# Fitting a minibinder to the S4 domain of tyrosine–tRNA ligase

An exposed strand edge offers backbone groups that need hydrogen-bond partners, the hydrophobic side chains beside it favor burial, and the surrounding lysines prefer water or a negative charge. A binder has to reconcile all three on this target, the S4 RNA-binding domain of tyrosine–tRNA ligase from Mycoplasma mycoides subsp. mycoides SC.

Target sequence: TKVIDALIEVKAASSKREAREFLTNKAIMINNQIIEDENTLISSFDLIQNKYLLVKKGKKKYFVILIK

Starting minibinder, 93 residues: SAILEAVENEGEEEEEDEDLSDQERTTNALAKAIGRDEVRELGKGISRYTIARGVNDLAKNYPGIRDKMLKYYKNNMSKKDYLEVKRLVKLLQ

Predicted structure:
């Protein structure tokens, strides 16, 4: 699963265009890394409890993604 | 075939959280999201022991999360389940 698709699925972005804007604007941080490449895979990140990924959007918004 | 579910922390803005550190915001978001998932999994048969081990494992990297998760459980589990999870968290600490 690509980061861009995950952002849409968890409703951090409403469309691929909006998700690309967030990525291009450096608004998305995962594991203290700014993520700009929409093709980055969710599987490339270490998961909390092998199940959860924390995504920061902007300065104050956090999304916890549940990975099967 | 990942199942993606988010717990968004936009509701934390209602908590007067302008002064919270990034670490506190992270801990709050994780406690809420993971607690919600664990309560659902408890209803599907995951053991209270497994939940308690998970809480203590999270506490290794997220200071304060044990108390926040116990608070979540107190408000979102039966009293019997909560008391047993609390007992196991202490026992396995």
């Amino acid at each position: 699963t690509k980061v861009i698709d995950a952002l849409i699925e968890v409703k951090a972005a409403s469309s691929k265009r909006e998700a690309r804007e967030f990525l291009t604007n450096k608004a998305i941080m995962i594991n203290n890394q700014i993520i700009e490449d929409e093709n980055t895979l969710i599987s490339s990140f270490d998961l909390i409890q092998n199940k959860y990924l924390l995504v920061k959007k902007g300065k104050k918004k956090y999304f916890v993604i549940l990975i099967k | 075939s990942a199942i993606l579910e988010a717990v968004e922390n936009e509701g934390e803005e209602e908590e007067e959280d302008e002064d919270l550190s990034d670490q506190e915001r992270t801990t709050n978001a994780l406690a809420k999201a993971i607690g919600r998932d664990e309560v659902r999994e408890l209803g599907k048969g995951i053991s209270r022991y497994t939940i308690a081990r998970g809480v203590n494992d999270l506490a290794k990297n997220y200071p304060g999360i044990r108390d926040k998760m116990l608070k979540y459980y107190k408000n979102n589990m039966s009293k019997k389940d909560y008391l047993e999870v609390k007992r196991l968290v202490k026992l396995l600490q």

All structures and binding effects here are computed estimates, which only experiments could confirm.

Initially, the binder's first strand pairs with the target backbone from Tyr62 to Leu66. Its first helix covers target Tyr52, Leu54, Tyr62 and Val64, and its second helix reaches target Gln49. Each variant is made from, and compared with, the best design so far, called the template.

## R25F/I34Y/L58V

What happens when the first helix gains aromatic rings and the second a smaller side chain? The predicted effect is strongly negative, and the template stays.

In the template, binder Arg25 lies against target Lys60 and Tyr62, Ile34 against target Tyr52, and Leu58 against target Gln49. Removing a positive charge near a lysine could relieve repulsion, but the variant cannot be placed reliably on the target, so there are no new contacts to explain the loss.

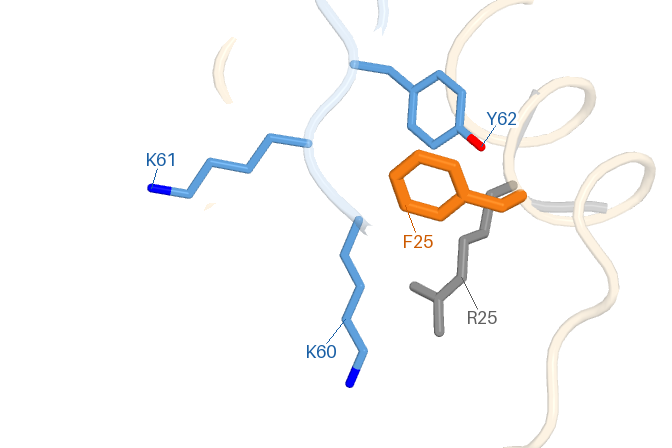
R25F near target Lys60, Lys61 and Tyr62, overlaid on the template's pose, with the old side chain gray, the new one orange and target residues blue. Throughout, dashed lines are the polar contacts of just the one model drawn; only those that persist from model to model count as bonds in the text.

## A6D/E18D/L58N

How does the binder respond to polar replacements at positions 6 and 58 and a shorter loop acid? It is far less likely to bind, by the model, and the changes are dropped.

Binder Ala6 originally touches target Val10, Glu18 grazes target Lys60, and Leu58 meets target Gln49. The variant has no dependable bound arrangement. A charge beside hydrophobic Val10 could be costly, although the other changes may also contribute.

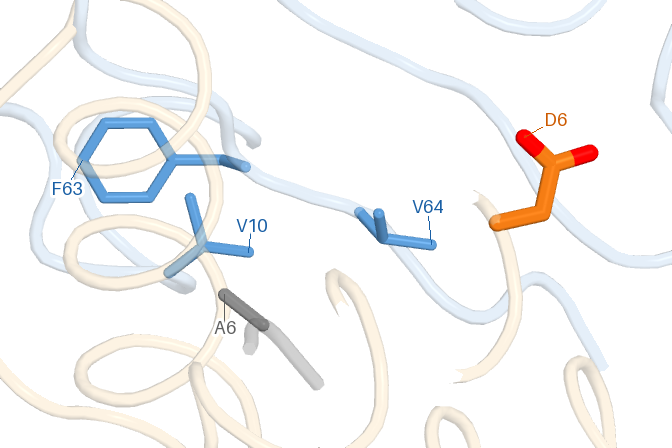
A6D overlaid on the template's pose, with target Val10, Phe63 and Val64.

## V7F

What does phenylalanine do in place of a strand valine? The variant is superior by the score and becomes the template.

Binder Phe7 keeps the backbone hydrogen bond to target Val64 and now also rests against that residue. Nearby, binder Ala2 gains a backbone bond to target Lys68, while Ile3 and Leu4 reach target Val10 and Leu66, respectively. The larger side chain seems to help seat the whole strand.

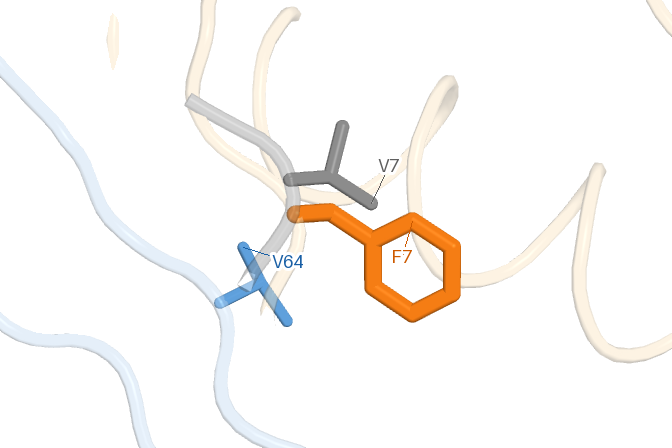
V7F beside target Val64.

## A33N

How does an amide compare with a methyl group at helix position 33? This variant is expected to be a much weaker binder, so alanine stays.

Both side chains contact target Val64, but with asparagine, binder Leu30 loses Val64 and binder Asp57 loses its hydrogen bond to target Gln49. A larger, polar group on this hydrophobic surface probably disturbs how the helices sit.

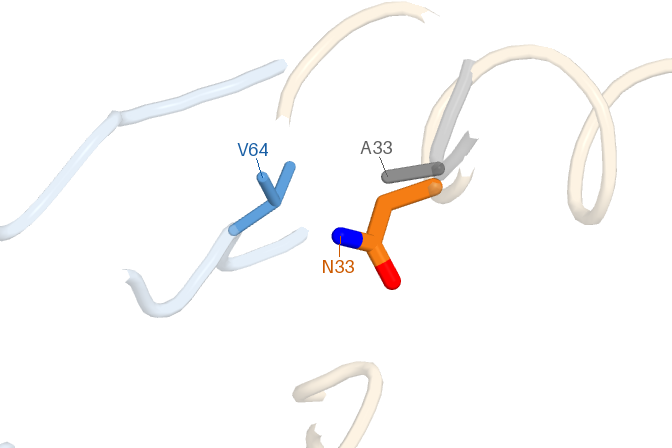
A33N beside target Val64.

## A2Q/E10N/V39I

What comes of amides in the loops and a slightly larger helix residue? The predicted effect is about neutral, leaving the template unchanged.

Binder Gln2 preserves the bond to target Lys68, which runs through the backbone and needs no particular side chain. Asn10 brushes target Lys61, whereas Glu10 has no lasting partner, and position 39 stays out of contact. The binder's own Tyr62 gains contact with target Ile48, without evident net benefit.

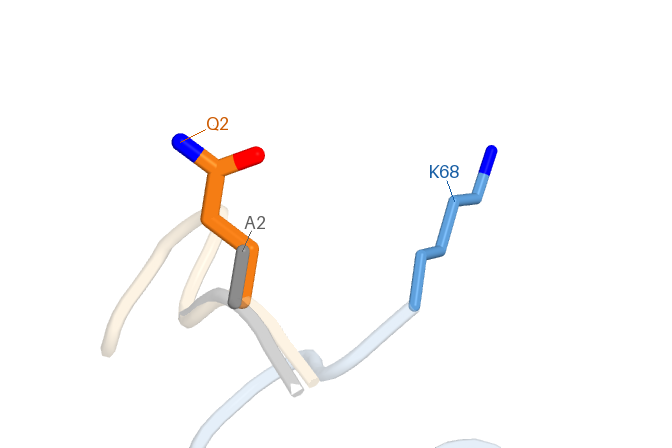
A2Q with target Lys68.

## A2Q/T26A/E38Y

What if A2Q comes with an alanine and a tyrosine in the first helix? By the model, this variant is more likely to bind, and all three changes carry forward.

Binder Thr26 contacts target Leu54, whereas Ala26 meets target Tyr62. Tyr38 hydrogen-bonds to target Gln49, where Glu38 has no steady partner, and binder Glu41 gains a salt bridge to target Lys51. Gln2 retains its backbone bond. The new polar links may outweigh packing lost at binder Ile3, Phe7 and Ala29, but no single change can take the credit.

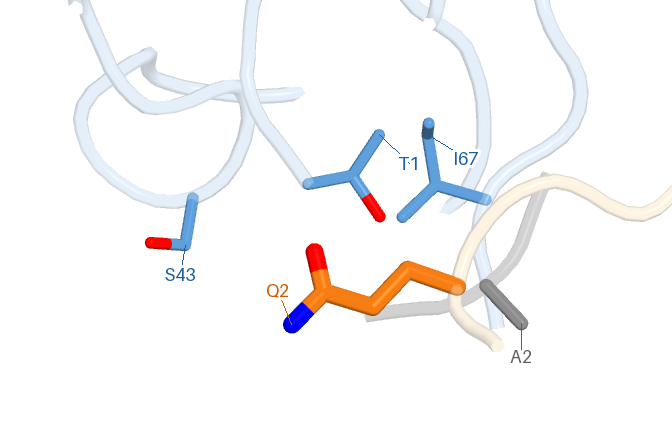
A2Q with target Thr1, Ser43 and Ile67.

## E18D

Does shortening the loop acid matter by itself? The variant is roughly level by the score, and Glu18 stays.

Binder Asp18 turns a glancing contact with target Lys60 into a salt bridge. Such a pair may return little energy in a loop, because both charges already interact well with water.

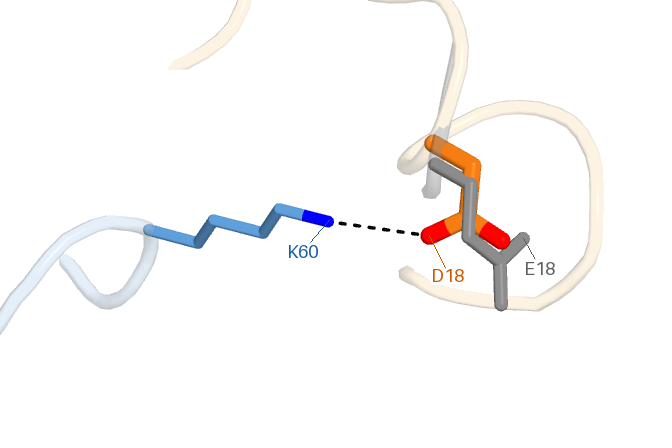
E18D beside target Lys60.

## Q2L/L4I/F7V

What follows when valine returns to position 7, alongside leucine at 2 and isoleucine at 4? Predicted binding is about the same, so the template stands.

Binder Leu2 touches target Thr1 instead of bonding to Lys68. Position 4 leaves target Leu66 and Lys68 for Glu9 and Val10, and Val7 only skims the target strand, without its bond to Val64. The new contacts may compensate for the lost pairing, suggesting that this end can sit in more than one way.

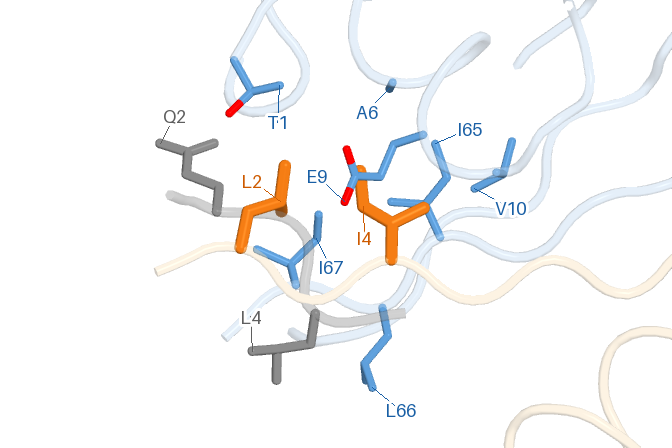
L4I and Q2L with target Thr1, Ala6, Glu9, Val10 and Ile65 through Ile67.

## E10Q/A29L/K32I

How does the design fare with two charges removed and a helix alanine enlarged? The predicted effect is positive, and this variant becomes the template.

Binder Ala29 scarcely reaches the target, while Leu29 fits against target Tyr62, Phe63 and Val64. Gln10 only grazes target Lys61, and position 32 still has no stable contact. Elsewhere, binder Ile3 regains target Val10, Ala26 reaches target Leu54, and Asn9 bonds to the backbone of target Lys60. Filling hydrophobic space with leucine is a plausible explanation, though it is not tested alone.

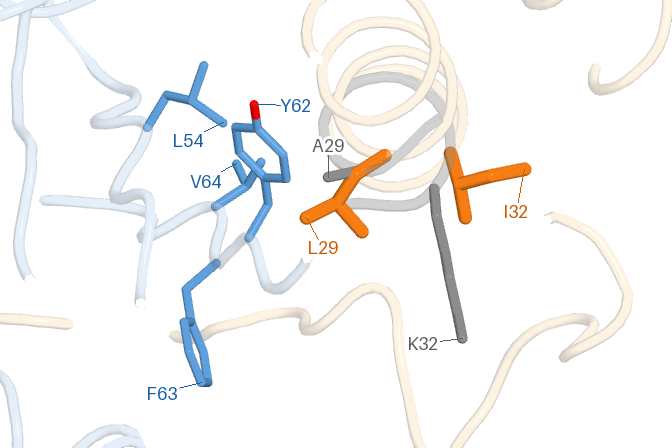
A29L and K32I with target Leu54, Tyr62, Phe63 and Val64.

## E8L/E18A/L29F

What results from a ring at position 29 and nonpolar replacements for two glutamates? The variant is markedly inferior by the score and is set aside.

Binder Phe29 keeps target Tyr62 but loses Phe63 and Val64, suggesting that a flat ring fits less well than branched leucine. Leu8 contacts target Phe63 as glutamate does, and Ala18 gives up a faint touch on target Lys60. Although binder Phe7 gains packing against target Val64, Asn9 loses its hold on target Lys60 and Lys61.

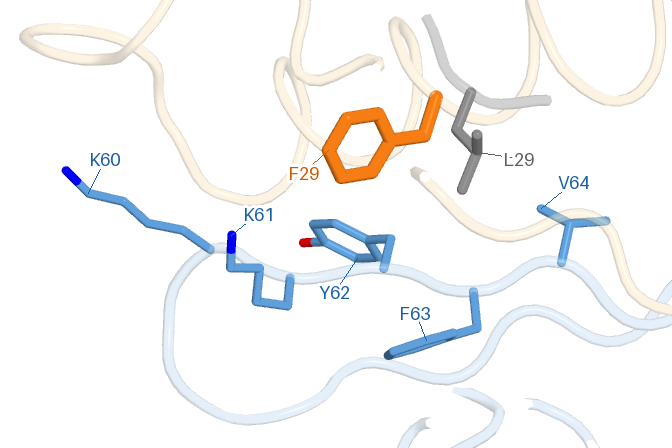
L29F with target Lys60 through Val64.

## N9F/L29M/L30M

What do a loop phenylalanine and two helix methionines bring? A much weaker binder is expected, and none of them is kept.

Binder Asn9 hydrogen-bonds to the backbone of target Lys60 and Tyr62. Phe9 lacks the amide and simply leans on target Phe63. Met29 retains only target Tyr62, while Met30 keeps target Ile48 and Leu54 but loses Val64. Both the missing bonds and the thinner hydrophobic cover probably matter.

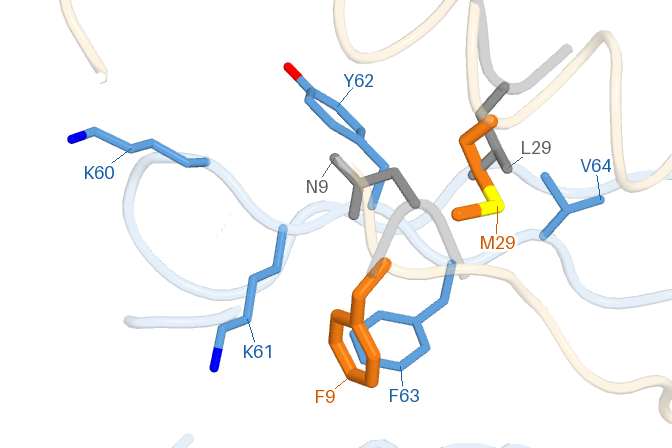
N9F and L29M with target Lys60 through Val64.

## L30V/Y38H/R40Q

How do three smaller side chains affect the first helix? Binding becomes far less likely, by the model, and the template remains.

Binder Leu30 spans target Ile48, Leu54 and Val64, but Val30 reaches only Leu54. His38 loses tyrosine's hydrogen bond to target Gln49, and Gln40 loses arginine's light contact with target Leu66. Binder Ala26 also parts from target Leu54. Insufficient reach may be the common problem.

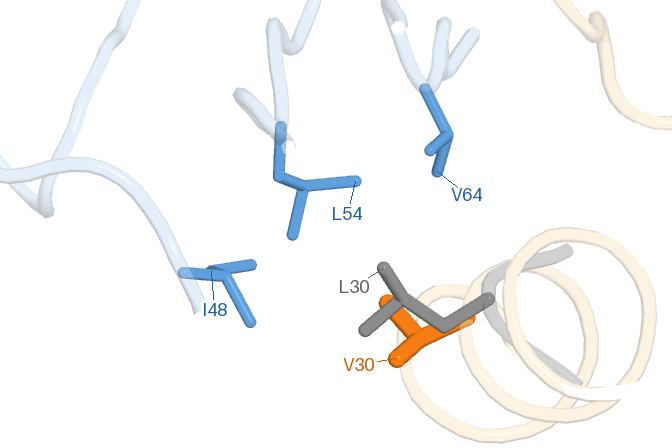
L30V with target Ile48, Leu54 and Val64.

## R40W

What does tryptophan alone do at helix position 40? Its predicted effect is negative, so arginine stays.

Binder Arg40 grazes target Leu66, whereas Trp40 finds no lasting partner, and binder Tyr62 loses target Ile48. The ring apparently adds bulk without useful burial, though these small contact differences do not fully explain the result.

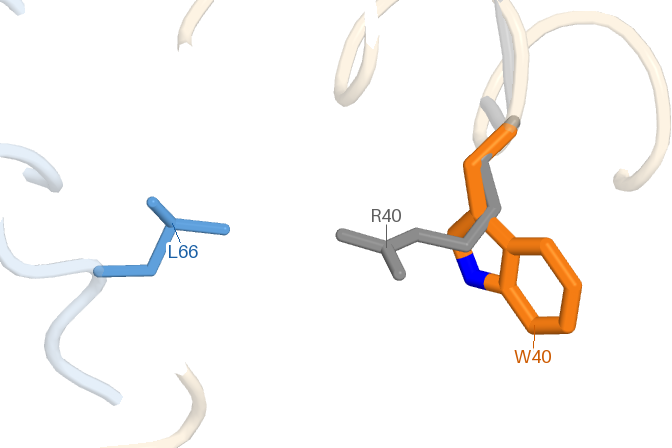
R40W near target Leu66.

## I3T/E8Y/A33L

What happens with threonine near the N-terminus, tyrosine in the strand and leucine at helix position 33? By the score, the variant is far inferior, and it is discarded.

Binder Ile3 nestles among target Ala6, Glu9, Val10 and Ile65. Thr3 leaves that patch and takes over Gln2's backbone bond to target Lys68, while binder Leu4 moves from target Leu66 toward Ala6 and Glu9. Tyr8 adds a bond to the backbone of target Val10, and Leu33 adds target Tyr52 to its Val64 contact. The shifted pairing or crowding at position 33 may outweigh those gains.

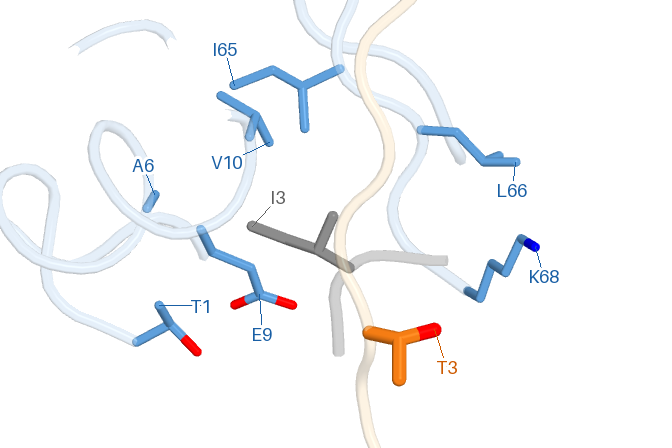
I3T with target Thr1, Ala6, Glu9, Val10, Ile65, Leu66 and Lys68.

## E5Y/A6W/D22Y

How does the interface respond to large aromatics in the strand and first helix? The predicted effect is sharply negative, and the template is unchanged.

Binder Tyr5 preserves the contacts with target Leu66, and Trp6 adds a bond to the backbone of target Val10. Tyr22 spreads across target Met29, Asn32, Leu54, Lys56 and Tyr62, but sacrifices Asp22's salt bridge to Lys56 and hydrogen bond to Tyr62. Binder Ala26 and Tyr62 also lose packing. The added surface may not repay the lost charge pairing.

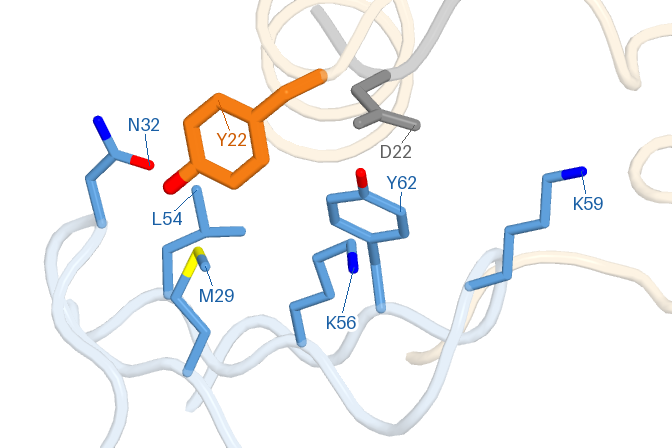
D22Y with target Met29, Asn32, Leu54, Lys56, Lys59 and Tyr62.

## L4Y/E5D/Y62D

What is the effect of a strand tyrosine combined with aspartates at binder positions 5 and 62? The variant is about as likely to bind, by the model, and is not adopted.

Binder Tyr4 keeps leucine's contacts, adds target Ile67 and hydrogen-bonds to target Lys51. Asp5 preserves the pairing with target Leu66, while Asp62 loses target Ile48. The gains and the loss may cancel.

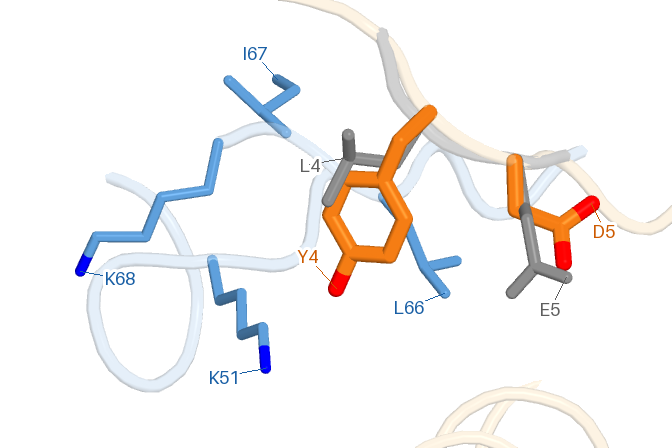
L4Y and E5D with target Lys51, Leu66, Ile67 and Lys68.

## S1V/I3R/A6V

What comes of arginine at position 3 with valines at 1 and 6? The design is expected to be a far weaker binder, so the template stays.

Binder Val1 loses serine's hydrogen bond to target Thr1, and Val6 keeps target Val10 but loses Ile65. Like Thr3, Arg3 abandons isoleucine's patch for the backbone of target Lys68, and binder Leu4 again leaves target Leu66. The repetition suggests that a hydrophobic residue at position 3 keeps this segment aligned, although neither variant isolates it.

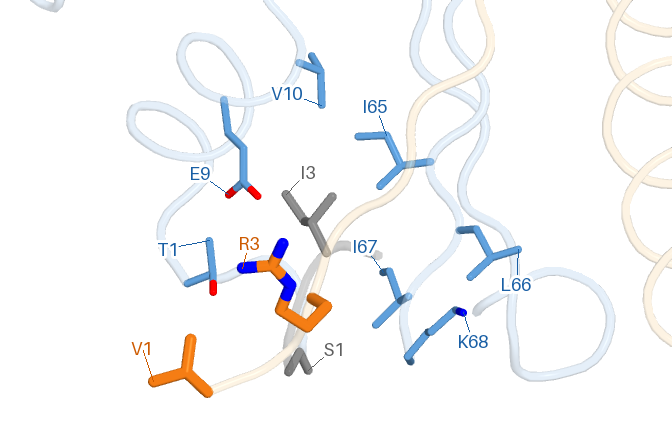
I3R and S1V with target Thr1, Glu9, Val10 and Ile65 through Lys68.

## A2Q/V7F/E10Q/T26A/A29L/K32I/E38Y

The best design overall combines V7F, A2Q/T26A/E38Y and E10Q/A29L/K32I. It is far superior to the start by the score, and its interface is predicted with confidence.

Final sequence: SQILEAFENQGEEEEEDEDLSDQERATNLLAIAIGRDYVRELGKGISRYTIARGVNDLAKNYPGIRDKMLKYYKNNMSKKDYLEVKRLVKLLQ

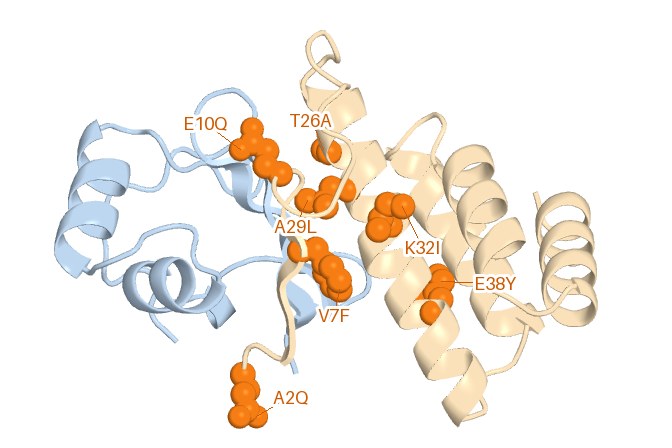
The final complex, with the target pale blue, the binder pale orange and side chains that differ from the start as orange spheres.

## What this target wants from a binder

The predictions favor a binder strand paired along the target backbone from Tyr62 to Lys68. Hydrophobic Ile3 secures one end, the amide of Asn9 secures the other, and phenylalanine at position 7 appears to help seat the stretch between them.

In the binder's first helix, they favor leucines at 29 and 30 over the hydrophobic surface around target Val64, flanked by small alanines at 26 and 33. Around that core, binder Asp22 pairs with target Lys56, Asp37 and Glu41 pair with target Lys51, and Tyr38 and Asp57 hydrogen-bond to target Gln49.

The clearest changes to avoid are asparagine at binder position 33 and tryptophan at 40. Combined changes also argue, less directly, against polar residues at 3, a ring at 9, 22 or 29, and a shorter side chain at 30. Extra contacts alone do not ensure stronger predicted binding, especially when they displace existing hydrophobic fit or polar pairing.